Side-chain swaps in a minibinder against a bacterial pyrophosphokinase

The target is 2-amino-4-hydroxy-6-hydroxymethyldihydropteridine pyrophosphokinase from Muribaculaceae.

Target sequence: MNRVQHHEAVISLGSNVVEAEAMLREAIARLRLIGSEIVVSQFYNTPDISGSGKVYGNAVLSGVFGLDAVSLQSRCKDIENSMGRRLSSSCVVIDIDIVVFDGEVIRPVDYGREYFTIGMDYIKAGRLLD

Starting binder: MSFVERVARAAMRRLGGFPFMARRKKEIKAIERESGGDPAATRAALERRYRRSPFLRRVFEEAAQ

Predicted starting complex, target first:
């Protein structure tokens, strides 16, 4: 079967390491290799919702992917793993989470959180990453 | 309300609709003009052009209501 579907996905990106901006940019670059028509919010910061005092660097990415939800999640996991996870439970090198897929919310808790809603608002306002 | 206006409204009700509509606005409007503004012809042409998009299929179905 050669019928590739063009799926829309909205992806939440987060990193709480010192080099968070570099991690976000690397994750975005890897997602551009497997998606098209990519739109990314400017970067922003949110507090760690666990109350740890750490600060997350965040972005929201929208794009078109030729992968179904399960396959895209697997590729996002592969990107996270390939970026060199640190063994500290408080250290998040990169999180890549599919929040919306083909117009359906698949992570409803994330959907309502500030770390996602700010990025969606940035995209709506045209505050996009160069 | 034109069919394309209903498409835009349906897309904007769904998450991710704004970037998607912004990316395709010119092409969708061109298809409307080529179809003489007729809603049925416009819908048919959009469905052919975007046949591989599950998202847009649902948007067009809603817009046709």

All structures and binding outcomes here are computed predictions, with no measurements behind them.

Q: What is the expected binding outcome of swapping the binder's Phe20 to Ile?

A: Probably much improved binding. In the binder's second helix, Phe20 rests against target Glu8. Ile keeps that contact and also reaches target Val100 and Asp102, while binder Gly16 gains a backbone hydrogen bond with target Gly103. The smaller, branched side chain may let this region seat better, even though binder Arg23 loses its salt bridge to target Glu37. This variant becomes the reference, the best design so far, on which the next step builds.

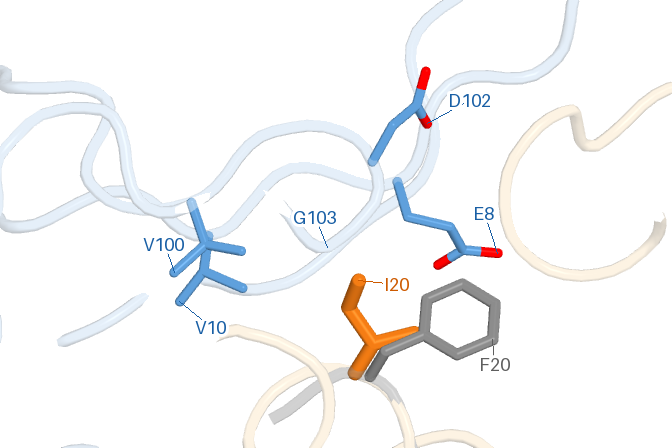
Phe20 to Ile, with the old binder laid onto the new pose, the old side chain gray, the new one orange, and target residues including Glu8, Val100 and Asp102 blue. In every panel, a dashed line is a polar contact in that particular model; the description keeps to bonds found in a majority of the models.

Q: Does Arg51 to Pro make this a weaker binder in the predictions?

A: Yes, weaker. Neither residue holds a steady target contact from this loop position, but binder Arg57 loses its hydrogen bond to target Gln5. Proline restricts the backbone, so the effect may be indirect. The reference stays.

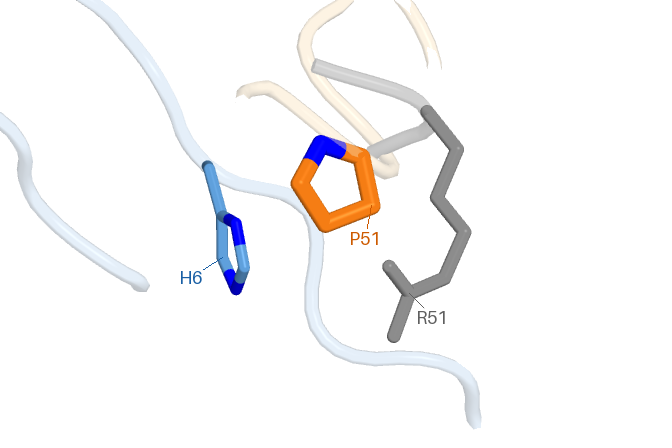
Arg51 to Pro, beside target His6.

Q: Is predicted binding diminished in the Arg23 to Phe variant?

A: Yes, greatly. From the second helix, Arg23 forms a salt bridge with target Glu8 and hydrogen bonds to target Ser62 and the backbone of Glu37 and Gly63. Phe lies against target Val39, Ser62 and Ile123 but cannot replace those polar links, which probably explains the loss. Arg23 is kept.

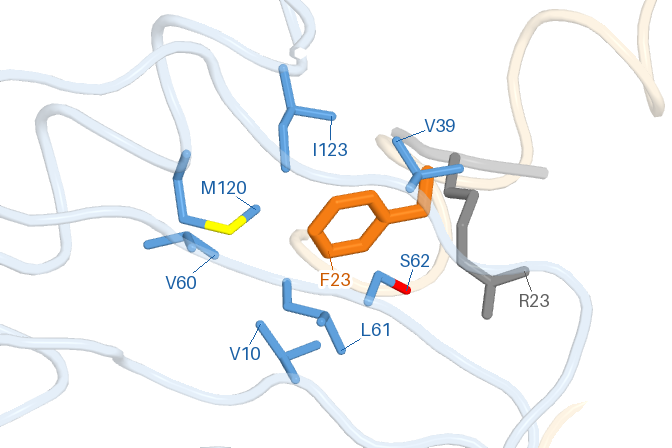
Arg23 to Phe, among target residues including Val39, Ser62 and Ile123.

Q: Does Arg49 to Ser together with Arg57 to Gln represent an improvement in predicted binding?

A: No, a large regression. In the reference, Arg49 in the third helix makes a salt bridge with target Glu37, and Arg57 in the fourth hydrogen bonds to target Gln5. The variant cannot be placed reliably on the target, so its contacts are unknown. Losing those polar links may matter, but neither swap can be blamed alone. Both are dropped.

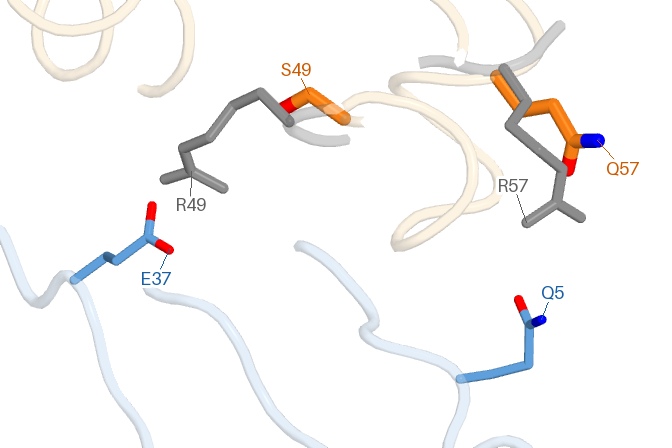
Arg49 to Ser and Arg57 to Gln, with target Gln5 and Glu37.

Q: Were the binder to carry Ile20 to Lys and Ala22 to Leu, how would it fare?

A: Likely far worse than the reference. Both sit in the second helix, where Ile20 touches target Glu8, Val100 and Asp102, and Ala22 touches target Lys124. No dependable bound structure emerges for the variant. Burying a charge at position 20 could be costly, though this step does not separate the swaps. Neither is kept.

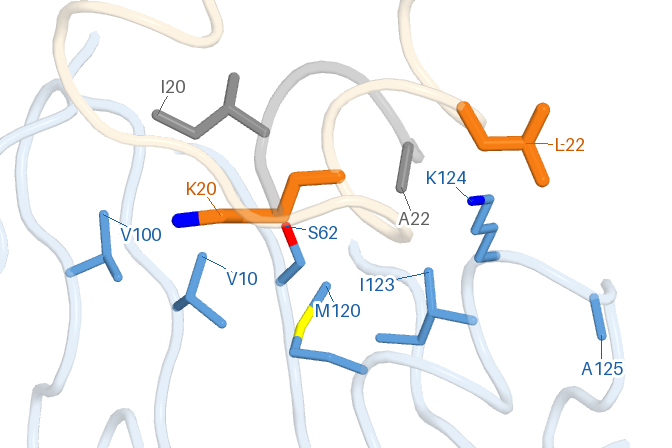
Ile20 to Lys and Ala22 to Leu, laid onto the earlier design's pose near target Val10, Val100, Ile123 and Lys124.

Q: What is the expected binding outcome of Leu15 to Pro?

A: Probably improved binding. Leu15, in the loop before the second helix, meets target Val105 and Tyr111. Pro keeps both and adds target Val100 and Gly103. Backbone hydrogen bonds are lost, from this residue to target Tyr111 and from binder Gly16 to target Gly103, but the compact ring may compensate by fitting this largely hydrophobic patch and steadying the loop. Pro15 joins Ile20 in the reference.

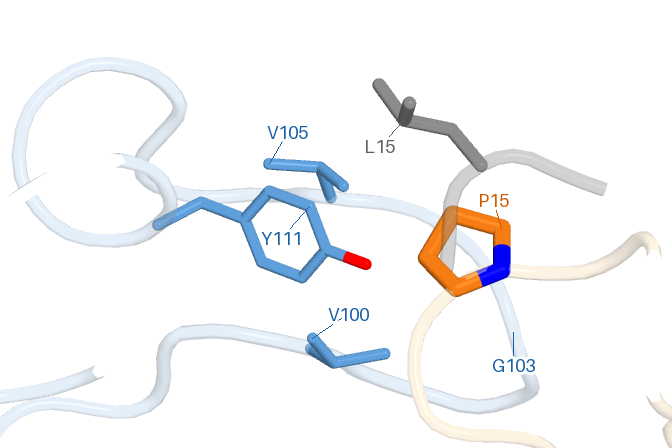
Leu15 to Pro, with target Val100, Gly103, Val105 and Tyr111.

Q: Is Pro15 to Asn predicted to make this a weaker binder?

A: Yes, much weaker. Asn still touches target Val105 and Tyr111, and it hydrogen bonds to Tyr111 and the target backbone at Gly103. It gives up proline's packing against target Val100 and Gly103, however. The new bonds may not repay the cost of taking a polar amide out of water. Pro15 stays.

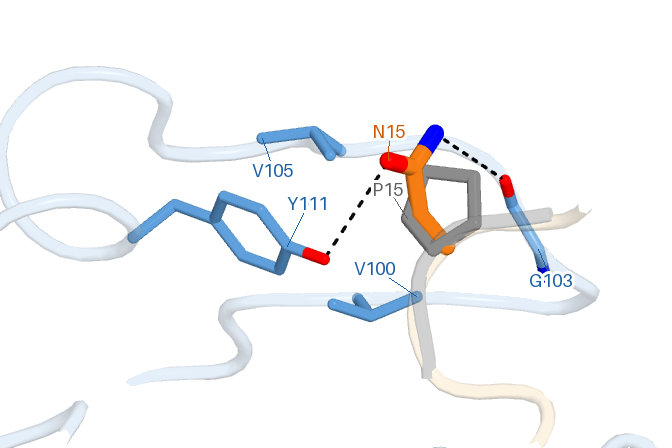
Pro15 to Asn, with target Val100, Gly103, Val105 and Tyr111.

Q: Is modelled binding diminished in the Phe18 to Val variant?

A: No, it is about the same. Either side chain leans on target Lys124 from the second helix, so the aromatic ring seems unnecessary for that contact. Binder Arg23 stops packing against target Glu37, at no evident cost. The reference keeps Phe18.

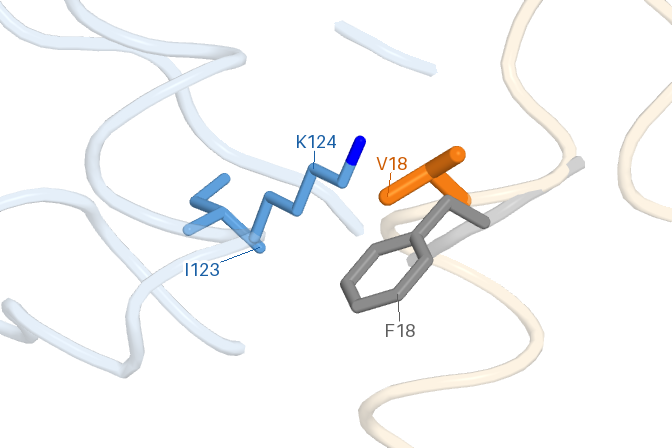
Phe18 to Val, beside target Ile123 and Lys124.

Q: Does Ala22 to Leu alone represent an improvement in computed binding?

A: No, it is neither clearly better nor worse. Ala22 has no stable target contact in this reference, and Leu only grazes target Val39, Ile123 and Leu128. This tolerance points to Lys20 as the likelier problem in the earlier pair, although that step predates Pro15. The reference is unchanged.

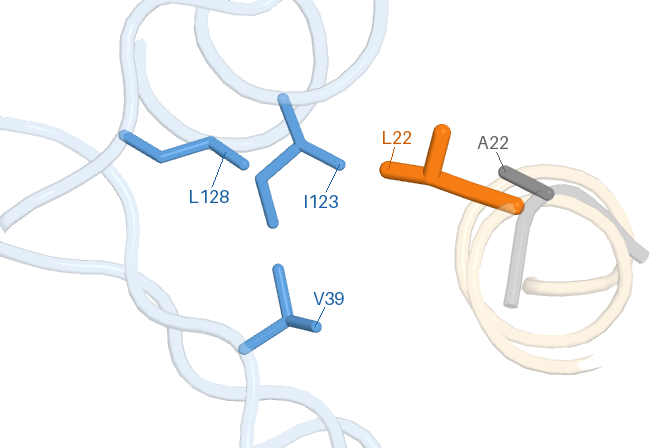
Ala22 to Leu, with target Val39, Ile123 and Leu128.

Q: Were the binder to carry Ile20 to Phe, how would it fare now?

A: Likely worse than the reference. Here Ile rests on target Glu8, while Phe also reaches target Ala9 and Val10. Touching more residues need not mean fitting better. The predictions prefer Ile with either Leu or Pro at binder position 15, suggesting that the site suits a compact aliphatic shape. Ile20 stays.

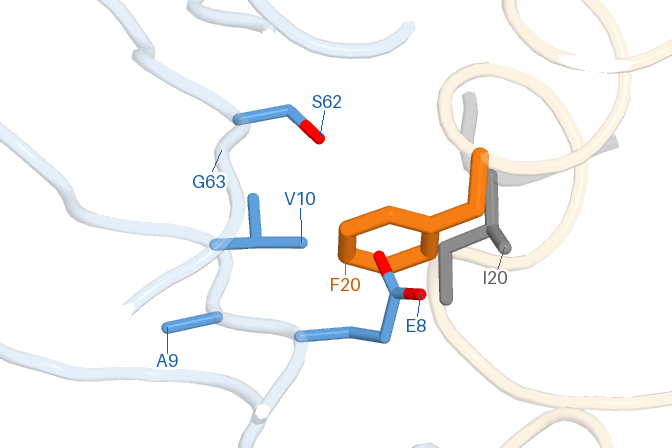
Ile20 to Phe, among target residues including Glu8, Ala9 and Val10.

Q: What is the expected binding outcome of Pro15 to Phe combined with Ile20 to Tyr?

A: Probably greatly diminished binding. Phe15 retains target Val100, Val105 and Tyr111 but loses Gly103, and Tyr20 only brushes target Glu8, where Ile sat against it. Both aromatic side chains may be too bulky, though their shares of the loss cannot be separated here. Neither is carried forward.

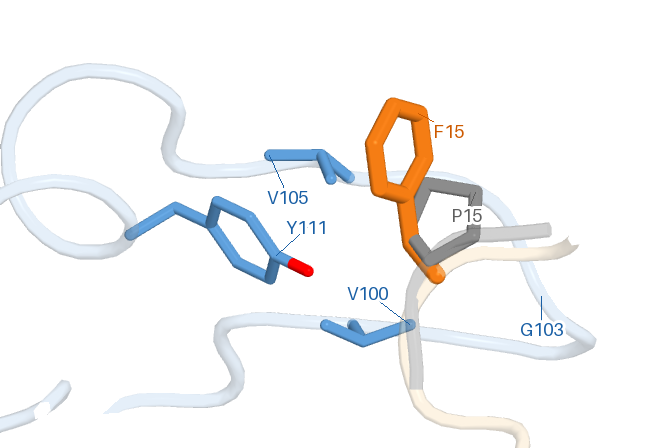
The Pro15 to Phe swap, with target Val100, Gly103, Val105 and Tyr111.

Q: Does Pro15 to Phe by itself weaken predicted binding?

A: Yes, greatly. Phe touches target Val105 and Tyr111 but lacks proline's contacts with target Val100 and Gly103. This swap is therefore enough for a large loss without Tyr20. Hydrophobicity alone apparently does not satisfy this patch, and size and loop shape probably count too. The reference keeps Pro15.

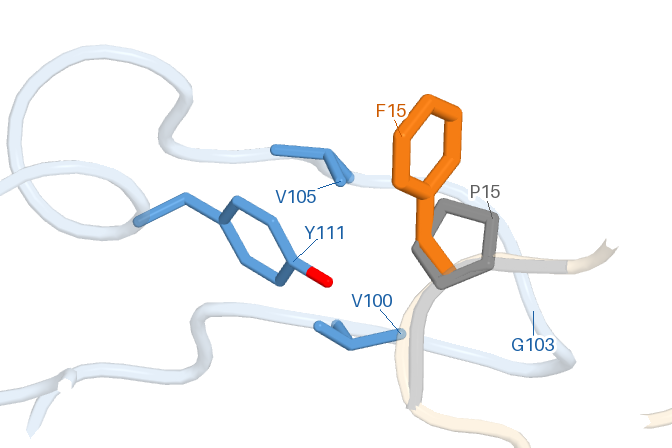
Pro15 to Phe, beside target Val100, Gly103, Val105 and Tyr111.

Q: Is predicted binding diminished when Arg51 to Pro is made in the current reference?

A: No, it is essentially undiminished. Arg51 lies near the like charge of target Arg3. Pro makes no lasting target contact, but that unfavorable pairing disappears, as does the one between binder Arg52 and target Arg3. The same swap hurt before Pro15 was present, so its effect seems to depend on the rest of the binder. The reference stays.

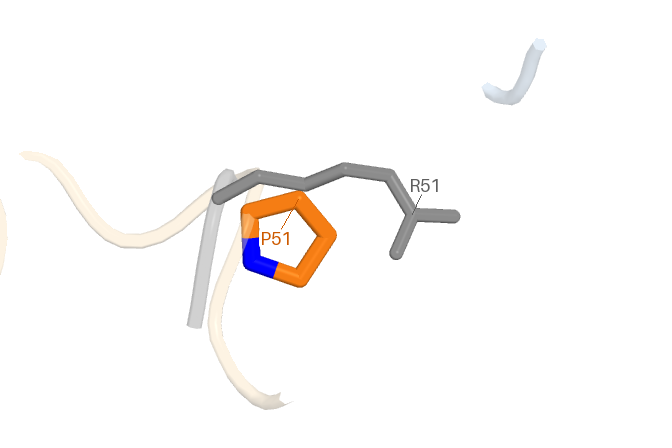
Arg51 to Pro, with no target residue near enough to draw.

Q: Does Arg52 to Phe with Pro54 to Ala represent an improvement in modelled binding?

A: No, a large regression. At loop position 52, Phe keeps arginine's packing and backbone hydrogen bond with target His6 but loses contact with target Arg3. In the fourth helix, Ala54 trades proline's packing against target Gln5 and Asp102 for a backbone hydrogen bond with His6. The lost packing may outweigh the relief of charge repulsion near Arg3, but either swap could be responsible. Both are dropped.

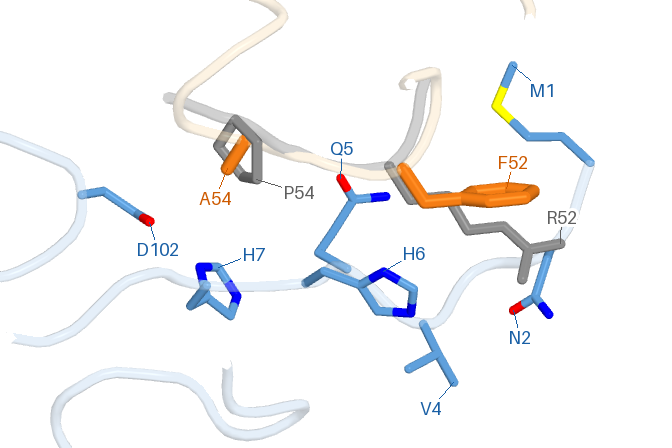
Arg52 to Phe and Pro54 to Ala, among target residues including Gln5, His6 and Asp102.

Q: Were the binder to carry Met21 to Thr and Glu27 to Ile, how would it fare?

A: Likely far worse than the reference. Neither second-helix position holds a target contact before or after, so direct contacts do not explain this. Their neighbors do change: binder Phe18 gains target Val10, Ser62 and Met120, binder Pro19 leaves Ser62, and binder Ile20 and Arg23 lose their packing and salt bridge, respectively, with target Glu8. The helix may sit differently. Neither swap is kept.

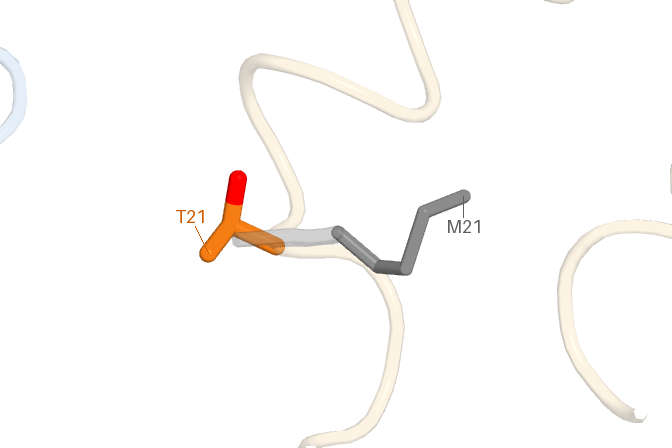
Met21 to Thr, with the old binder laid onto the new pose and no target residue near enough to draw.

Q: What is the expected binding outcome of Ala22 to Leu together with Arg51 to Pro?

A: Probably improved binding. Leu22 lightly touches target Ile123 and Leu128, where Ala had no steady contact. Pro51 removes a positive charge near target Arg3 and makes a backbone hydrogen bond to target His6, while binder Arg52 shifts its packing from target His6 to Gln5. Each swap alone was about neutral in this reference, so the gain appears to need both, though the contacts do not show why. The pair enters the reference.

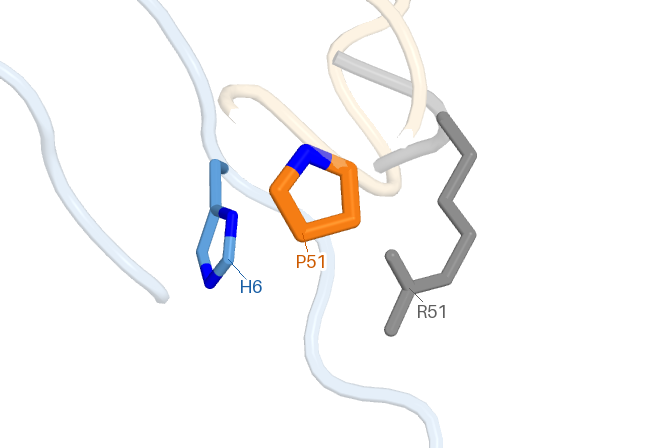
The Arg51 to Pro swap, beside target His6.

Q: Is Pro54 to Val predicted to make this a weaker binder?

A: Yes, weaker. Pro54 rests on target Asp102. Val keeps that contact and adds target Gln5 and His7 and a backbone hydrogen bond with His6, but binder Pro51 loses its own bond to that histidine. Proline may help shape the junction of loop and fourth helix in a way that extra contacts cannot replace. Pro54 stays.

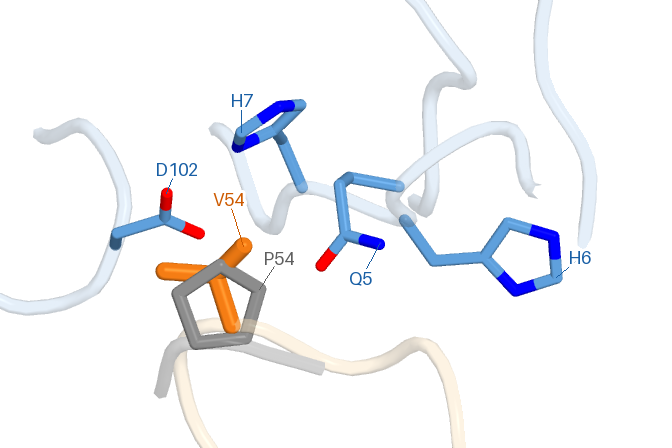
Pro54 to Val, with target Gln5, His6, His7 and Asp102.

Q: Is computed binding diminished in the variant with Gly16 to Arg and Phe18 to Ala?

A: Yes, greatly. In the reference, loop residue Gly16 skims target Val10, Val100, Tyr111 and Met120, and Phe18 meets target Lys124. The variant has no trustworthy placement on the target. A long, charged arginine plausibly fits poorly in glycine's hydrophobic surroundings, but trimming Phe18 may also contribute. Neither swap is kept.

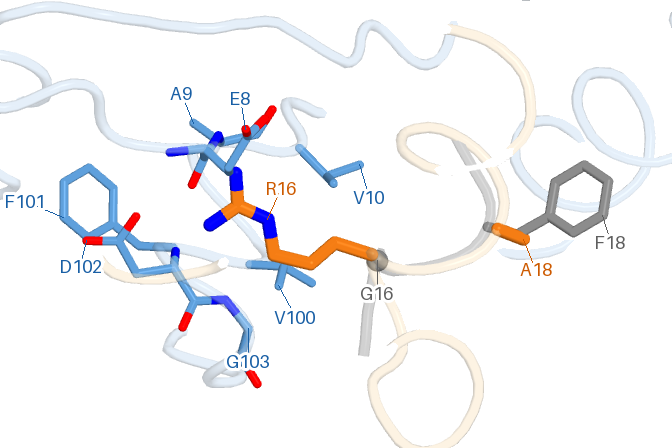
Gly16 to Arg and Phe18 to Ala, laid onto the earlier design's pose near target Glu8, Val10, Val100 and Asp102.

The best design overall carries Leu15 to Pro, Phe20 to Ile, Ala22 to Leu and Arg51 to Pro. It is predicted to bind far better than the start, and its interface is modelled with confidence.

Final binder: MSFVERVARAAMRRPGGFPIMLRRKKEIKAIERESGGDPAATRAALERRYPRSPFLRRVFEEAAQ

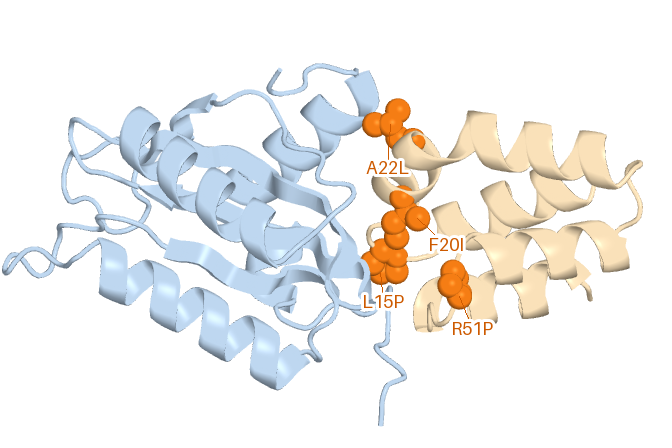
The whole final complex, with the target pale blue, the binder pale orange and the side chains that differ from the start as orange spheres.

Against this target, the predictions favor compact nonpolar side chains at binder positions 15 and 20: Pro against target Val100, Gly103, Val105 and Tyr111, and Ile against target Glu8. They also favor Arg at position 23, which joins binder Arg24 in salt bridges to target Glu8 and Glu37. Nearby, binder Pro19 lies against target Ser62, Met120 and Ile123, and position 18 accepts Phe or Val against target Lys124.

Further along the binder, Pro51 and Arg52 use their backbones to hydrogen bond with target His6, while binder Pro54, Phe55 and Arg58 gather around target Asp102. Pro is preferred to Val at position 54, and Pro51 helps only when paired with Leu22.

The predictions argue against Phe at binder positions 15, 20 or 23, and against Asn at 15. Paired swaps give less specific warnings about putting a charge at 16 or 20, removing the arginines at 49, 52 and 57, and changing Met21 and Glu27 even though they make no steady target contact. Throughout, side-chain fit and loop shape appear to matter more than simply adding contacts.